Designing a minibinder against a CbrC family protein

The target was a CbrC family protein from Pseudomonadota, possibly a single domain of it, and the binder was a helical miniprotein of 94 residues.

Target sequence: MNPDTLIPLVEAADALDSNSRLLRMFELEPLIAAEPDSPEKHRVLARVYAALGRYQSAFTHFQAAANRQDPQERADFAYLQNLAQSYGDDKQRAERPLPITPELKASLPAFKYCPDPLASGIFRTQEKAVACDCCQRDTHVFYTHPFYSYDDINALCPECIAGGRAAEELEGEFVIRDDVSQAIGKAQQDELCLRTPSYSSWQEAQWADHCGDYCAFVGYAGWEDLQRQGIAEGIEWLGSQPETEERLYIRSSGSMVGCLFRCLHCGQHILHVDLD

Starting binder: MDEEERFMERLRKILKKLKLDEDTIEQLMEVIEEIFEEVEESDDDEDTDKKLIRRFRSELSKIKGISFEDKKQLRNQVRFLVRVLRKEKKKKKD

In silico complex, binder last:
Amino acid sequence: MNPDTLIPLVEAADALDSNSRLLRMFELEPLIAAEPDSPEKHRVLARVYAALGRYQSAFTHFQAAANRQDPQERADFAYLQNLAQSYGDDKQRAERPLPITPELKASLPAFKYCPDPLASGIFRTQEKAVACDCCQRDTHVFYTHPFYSYDDINALCPECIAGGRAAEELEGEFVIRDDVSQAIGKAQQDELCLRTPSYSSWQEAQWADHCGDYCAFVGYAGWEDLQRQGIAEGIEWLGSQPETEERLYIRSSGSMVGCLFRCLHCGQHILHVDLD
Amino acid sequence: MDEEERFMERLRKILKKLKLDEDTIEQLMEVIEEIFEEVEESDDDEDTDKKLIRRFRSELSKIKGISFEDKKQLRNQVRFLVRVLRKEKKKKKD
Repeated sequence: MNPDTLIPLVEAADALDSNSRLLRMFELEPLIAAEPDSPEKHRVLARVYAALGRYQSAFTHFQAAANRQDPQERADFAYLQNLAQSYGDDKQRAERPLPITPELKASLPAFKYCPDPLASGIFRTQEKAVACDCCQRDTHVFYTHPFYSYDDINALCPECIAGGRAAEELEGEFVIRDDVSQAIGKAQQDELCLRTPSYSSWQEAQWADHCGDYCAFVGYAGWEDLQRQGIAEGIEWLGSQPETEERLYIRSSGSMVGCLFRCLHCGQHILHVDLD
Repeated sequence: MDEEERFMERLRKILKKLKLDEDTIEQLMEVIEEIFEEVEESDDDEDTDKKLIRRFRSELSKIKGISFEDKKQLRNQVRFLVRVLRKEKKKKKD
């Protein structure tokens, strides 16, 4: 398979939800790596490794291909060099994820405030099972962090989260109760803090509320994706509103991350920007 | 101070899972210990705690091979444990 046929596949993978994108990039990596060496191969691998969170690997490949005379490629070089120096390679993404099928989605418990934890990437998947730290059963779908407790955890299965067993037995919270709106009732606070998988953030996690209830966490979002979906124009901001020019730097990962919420009662989208 | 000792051991376990060399683990544990000591010695002050967490962020950024998700986890755990230490200190005074 030559690079001309692989480039459209990588571009299509970039448009997928978080876990489906990860799986597709994981599948494409060995196919692209098997191609004869060329600058195009290295550029495509750089995109794949960056999507896998392997920024040192991405930079190494881009460095091999970069045209120093092209101003855009000089900018990309500096950008990837900074990411590689700041973050390196994510070693925890070495295991192959599972396909996100309707059957897999249907097998999970419902989460009021996190309705699609597979698409958002809040739950990880892998072919190699891990043991749930709460019930000790093997699971292929699991949650790793945040979890605010005295004891360390590696993985929690979806059932132990939804049923509240993890929070009770491990004496922890997924969202810190003091950090969420106190105007909303105890039953909703308990559901959010004790039975909802949370999103990962650089700063203290903010949880949007609207219409007298907490919002549902939809996922991480880049500004361009929100524009394509028609959501950006009507967006409400949780906290500081960035200037129009700064919004272009809001990405679904990295140092400036869009955290997208939706009101369960009126459908209003609310965006929180989380900064490193 | 069973709580602080428990927290230090927990953070050491997290760091060992990152497969960092022992010298790097000890360097980070020394920074964490200094932060916890400052929490014990200072008044509960949001600006002070923000500066301590920013210092941990700075020291963590000097270490290569830690992914951004692992950096988030470490920073969030240190931040949480500082909050718990502040609450325990306040309970003893009340």

The site consisted mostly of loops, rich in aromatic and acidic residues. The binder's first helix lay against target Tyr150, Asp151 and Asp152, its third reached Asp276, and its fourth ran past His145, Trp202, Glu204 and Asp179. All structures and binding effects described here were computed, and however plausible, none was measured.

The first mutant changed binder phenylalanine 7 to tyrosine and arginine 75 to glutamate, and was predicted to be strongly deleterious. Tyr7 still rested on target Tyr150. In helix 4, however, Glu75 lost the arginine's salt bridge to target Asp276 and most of its contact with Trp202. Placing an acid near another acid probably contributed.

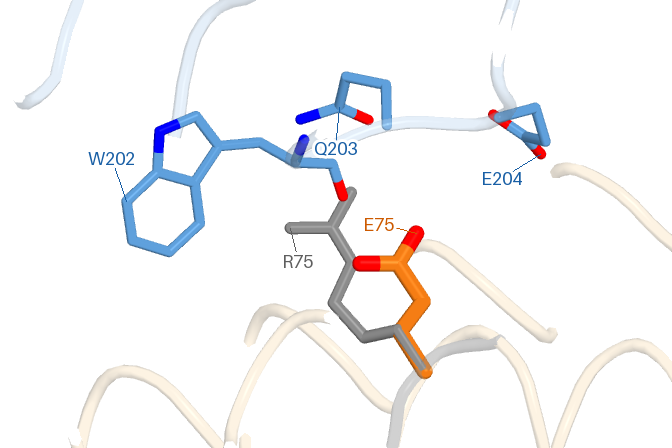
Arginine 75 to glutamate, with the old binder overlaid on the new pose, the old side chain gray, the new orange, and target Trp202, Gln203 and Glu204 blue. In every panel, a dashed line is a polar contact in that particular model; only those that persist from model to model count as bonds in the text.

Changing phenylalanine 68 to leucine and arginine 83 to asparagine, both in helix 4, was predicted to weaken binding. Leu68 kept target Tyr87 and Trp202 and added Tyr55 and Gly254. The shorter Asn83 gave up packing against target Ile176 and a salt bridge to Asp179, the likelier cost.

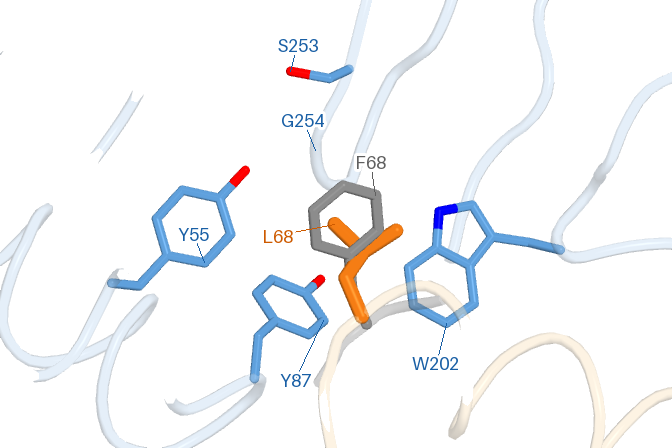
Phenylalanine 68 to leucine, among target Tyr55, Tyr87, Trp202 and Gly254.

For lysine 72 to glutamate with glutamate 88 to phenylalanine, the predicted effect was strongly negative. Binder Lys72 had lain along target Ser200, Ser201 and Trp202, whereas Glu88 had only grazed Tyr150. The mutant could not be placed reliably on the target, so there were no new contacts to interpret.

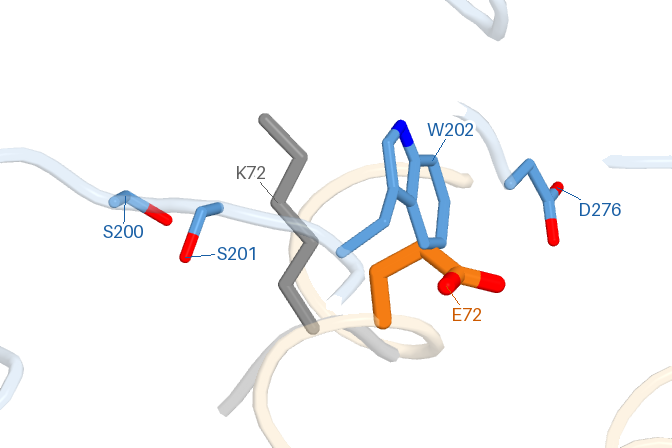
Lysine 72 to glutamate, overlaid on the earlier pose beside target Ser200, Ser201 and Trp202.

The next mutant combined glutamate 69 to glutamine with arginine 83 to lysine, and was predicted to weaken binding greatly. No dependable complex emerged. Binder Glu69 had hydrogen-bonded to target His145 and Ser200, and Arg83 had paired with Asp179. Both substitutions look conservative, but the glutamate's charge or the arginine's reach may have mattered.

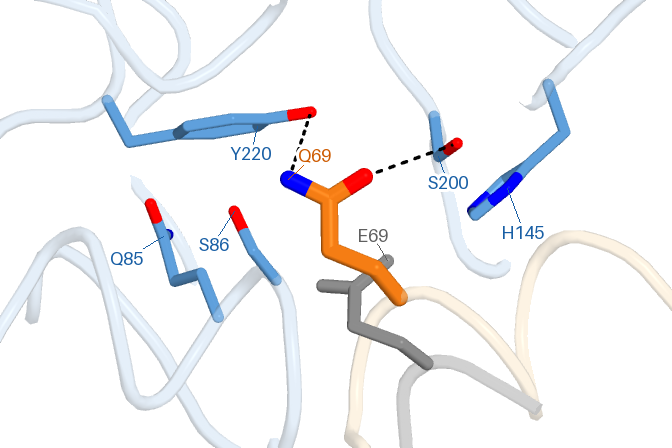
Glutamate 69 to glutamine, near target His145 and Ser200.

Arginine 10 to valine with serine 61 to histidine was predicted to be beneficial. In helix 1, Val10 lost the arginine's hydrogen bonds to the target backbone from Ser149 to Asp151, but stayed against Tyr150 and Asp151. In helix 3, His61 hydrogen-bonded to target Asp276, where serine had made no lasting contact. Either the new bond or a more compact side chain against the loop could explain the gain. This mutant replaced the starting design as the running best.

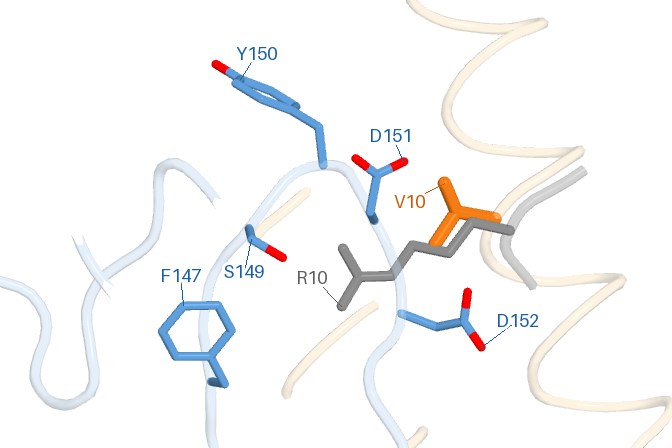
Arginine 10 to valine, beside target Ser149, Tyr150, Asp151 and Asp152.

On that background, valine 10 to isoleucine with glutamate 69 to lysine had a strongly negative predicted effect. The binder's position became uncertain. Isoleucine added little bulk beside target Tyr150, so the likelier cause was reversing the charge of a hydrogen-bond acceptor that faced target His145 and Ser200.

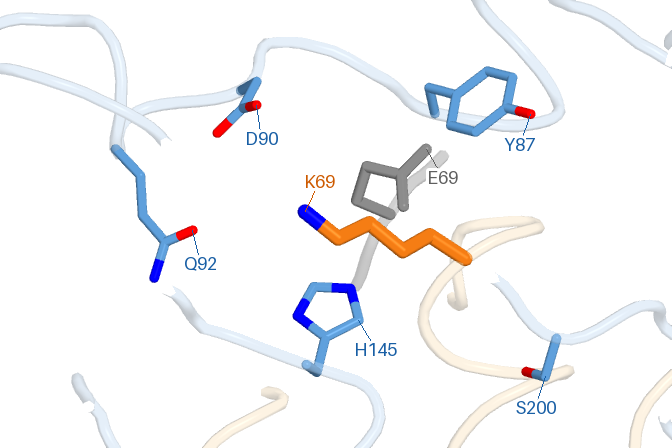
Glutamate 69 to lysine, near target Gln92, His145 and Ser200.

Two substitutions in a binder loop, lysine 64 to arginine and isoleucine 66 to tyrosine, were together predicted to be highly deleterious. Both positions only brushed the target, before and after. Elsewhere, binder Phe68 and Lys71 lost target Tyr87, and binder Ile14 lost Asp152, although Arg83 gained a salt bridge to target Glu204. The damage may therefore have been indirect, through a shift in how the binder sat.

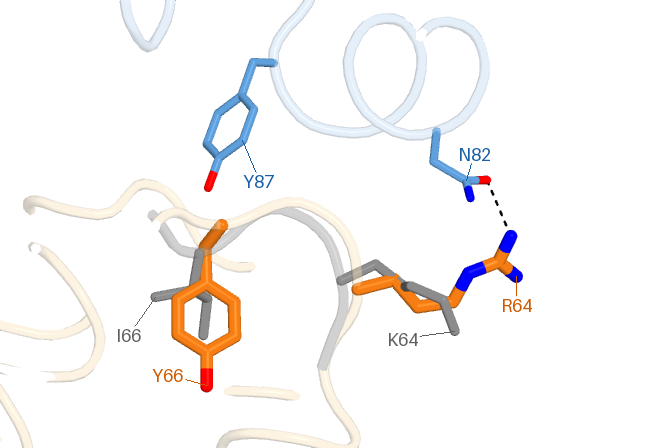
Lysine 64 to arginine and isoleucine 66 to tyrosine, near target Asn82 and Tyr87, with the old binder overlaid on the new pose.

Binding was predicted to weaken with isoleucine 14 to valine and arginine 79 to asparagine. Val14 kept its contact with target Asp152. Binder Arg79 had bonded to the target's Trp202 backbone, lain against Gln203 and formed a salt bridge with Glu204. Asn79 managed only a hydrogen bond to Glu204, suggesting that length and charge were useful here.

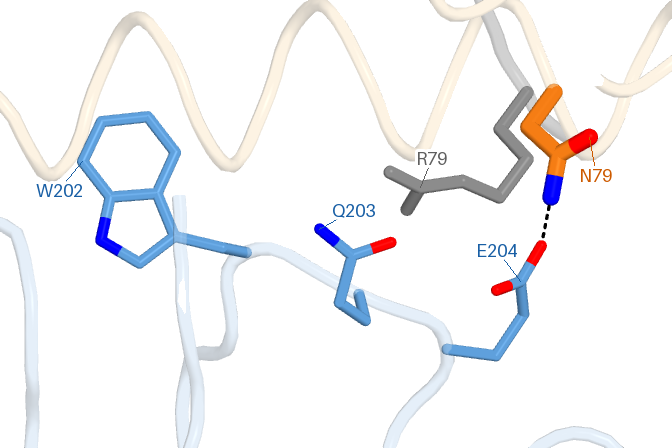
Arginine 79 to asparagine, beside target Trp202, Gln203 and Glu204.

Valine 10 to isoleucine returned alongside glutamate 69 to arginine, and the pair was predicted to be strongly deleterious. Again there was no trustworthy bound structure. Every replacement of binder Glu69 had ended this way, pointing to its bonds with target His145 and Ser200, although each came with a second substitution.

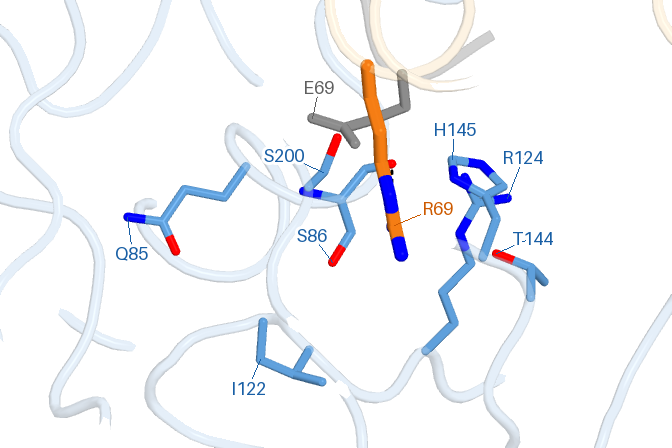
Glutamate 69 to arginine, near target Arg124, His145 and Ser200.

Lysine 17 to arginine with leucine 81 to phenylalanine was predicted to strengthen binding. In helix 1, Arg17 preserved the salt bridge to target Asp152 and the hydrogen bond to Asn154. Phe81 lightly touched target Ser149 and Tyr150, where leucine had made no stable contact. Binder Lys13 and Phe80 also gained packing against target Asp152 and Tyr150, respectively, so a snugger fit around this loop may have helped. Both substitutions were carried forward.

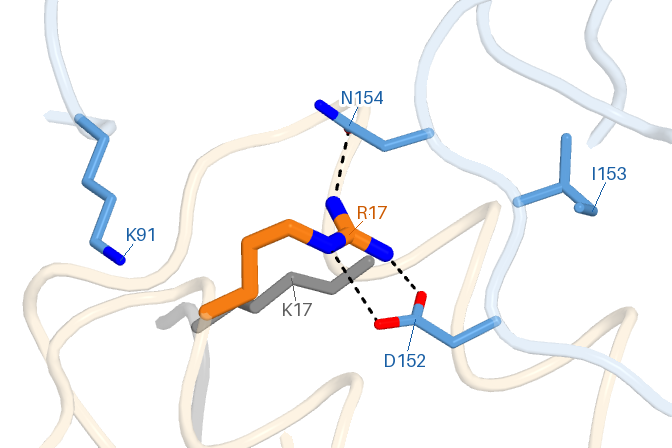
Lysine 17 to arginine, beside target Asp152, Ile153 and Asn154.

With isoleucine 66 to lysine and arginine 75 to tyrosine, the predicted effect was negative. Lys66 made only glancing contacts. Tyr75 stayed against target Trp202 but could not form the salt bridge to Asp276, and binder Arg79 lost its own to Glu204. As both replacements of Arg75 broke its pairing with Asp276, positive charge there seemed valuable.

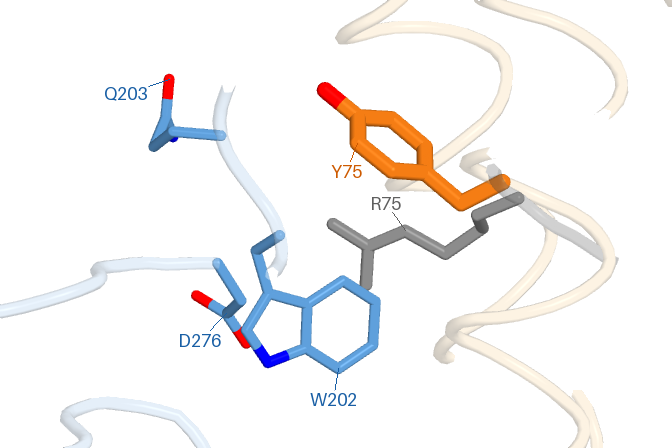
Arginine 75 to tyrosine, beside target Trp202, Gln203 and Asp276.

A mutant carrying lysine 72 to glutamine and phenylalanine 80 to methionine was predicted to be deleterious. Gln72 retained the packing from target Ser200 to Trp202, while Met80 kept Tyr148 and Ser149 but lost Tyr150. Binder Glu69 also let go of target Ser200, and binder Lys13 of Asp152. The missing charge, the missing ring or both could have been responsible.

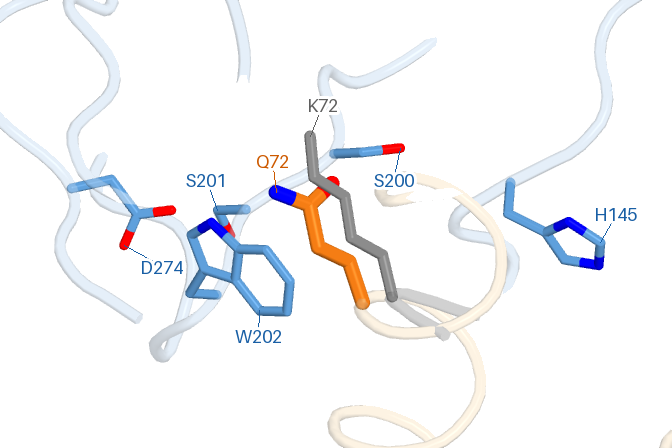
Lysine 72 to glutamine, beside target Ser200, Ser201 and Trp202.

Changing glutamate 3 to leucine and phenylalanine 68 to aspartate had a positive predicted effect. Leu3 settled against target Tyr150, offering the ring a nonpolar partner where glutamate had made no regular contact. Asp68 kept target Trp202 but lost Ser253 and Gly254, and binder His61 and Lys71 lost target Tyr87. The leucine plausibly outweighed these losses, though it was not tested alone. This became the running best.

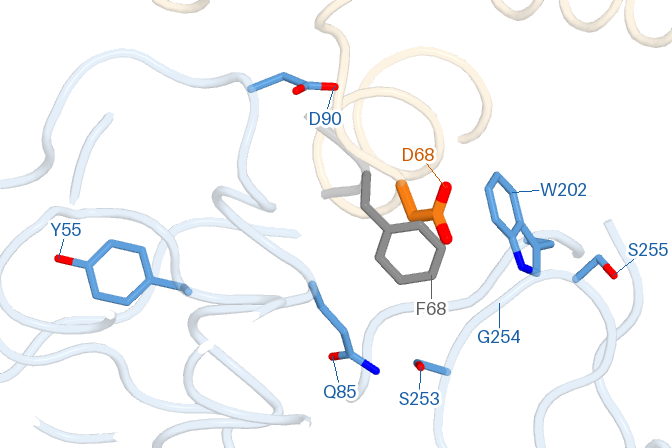
Phenylalanine 68 to aspartate, near target Trp202, Ser253 and Gly254.

Aspartate 23 to glutamate with asparagine 76 to serine was predicted to be roughly neutral. Position 23, in helix 2, stayed out of the interface. Ser76 traded a hydrogen bond to the target's Ser201 backbone for faint contacts with Pro146 and Tyr148, while binder Arg79 gained a bond to the Gln203 backbone, perhaps compensating. Neither substitution was kept.

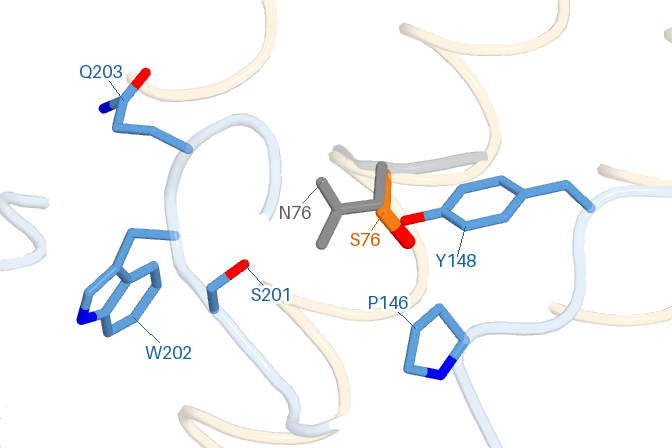
Asparagine 76 to serine, near target Pro146, Tyr148 and Ser201.

The best design overall carried Leu3, Val10, Arg17, His61, Asp68 and Phe81, which together were predicted to strengthen binding greatly over the start.

Final binder: MDLEERFMEVLRKILKRLKLDEDTIEQLMEVIEEIFEEVEESDDDEDTDKKLIRRFRSELHKIKGISDEDKKQLRNQVRFFVRVLRKEKKKKKD

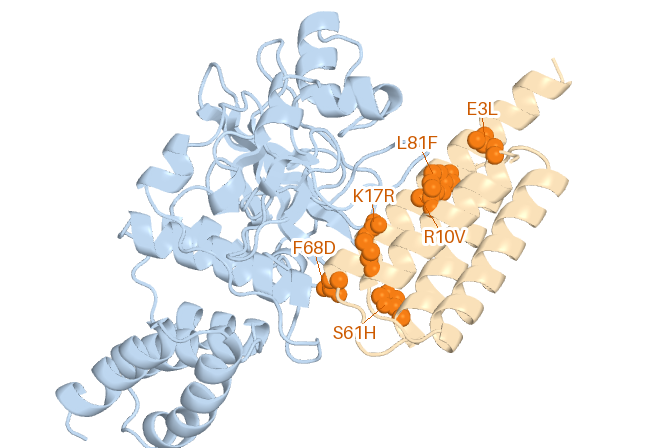
The final complex, with the target pale blue, the binder pale orange and the substituted side chains as orange spheres.

The predictions favored a binder that surrounded target Tyr150 with nonpolar side chains (Leu3, Phe7, Phe80 and Val84) and met the target's acids with long basic ones: Arg17 for Asp152, Arg75 for Asp276, Arg79 for Glu204 and Arg83 for Asp179. They also favored binder Glu69 toward target Ser200, Lys72 along Trp202, a compact Val10 beside Asp151, and His61 as a hydrogen-bond partner for Asp276. Binder position 68 did not need a ring. Judging from paired substitutions, the changes to avoid were replacing Glu69, removing positive charge at 72 or 75, shortening the arginines at 79 and 83, and enlarging the loop residues at 64 and 66.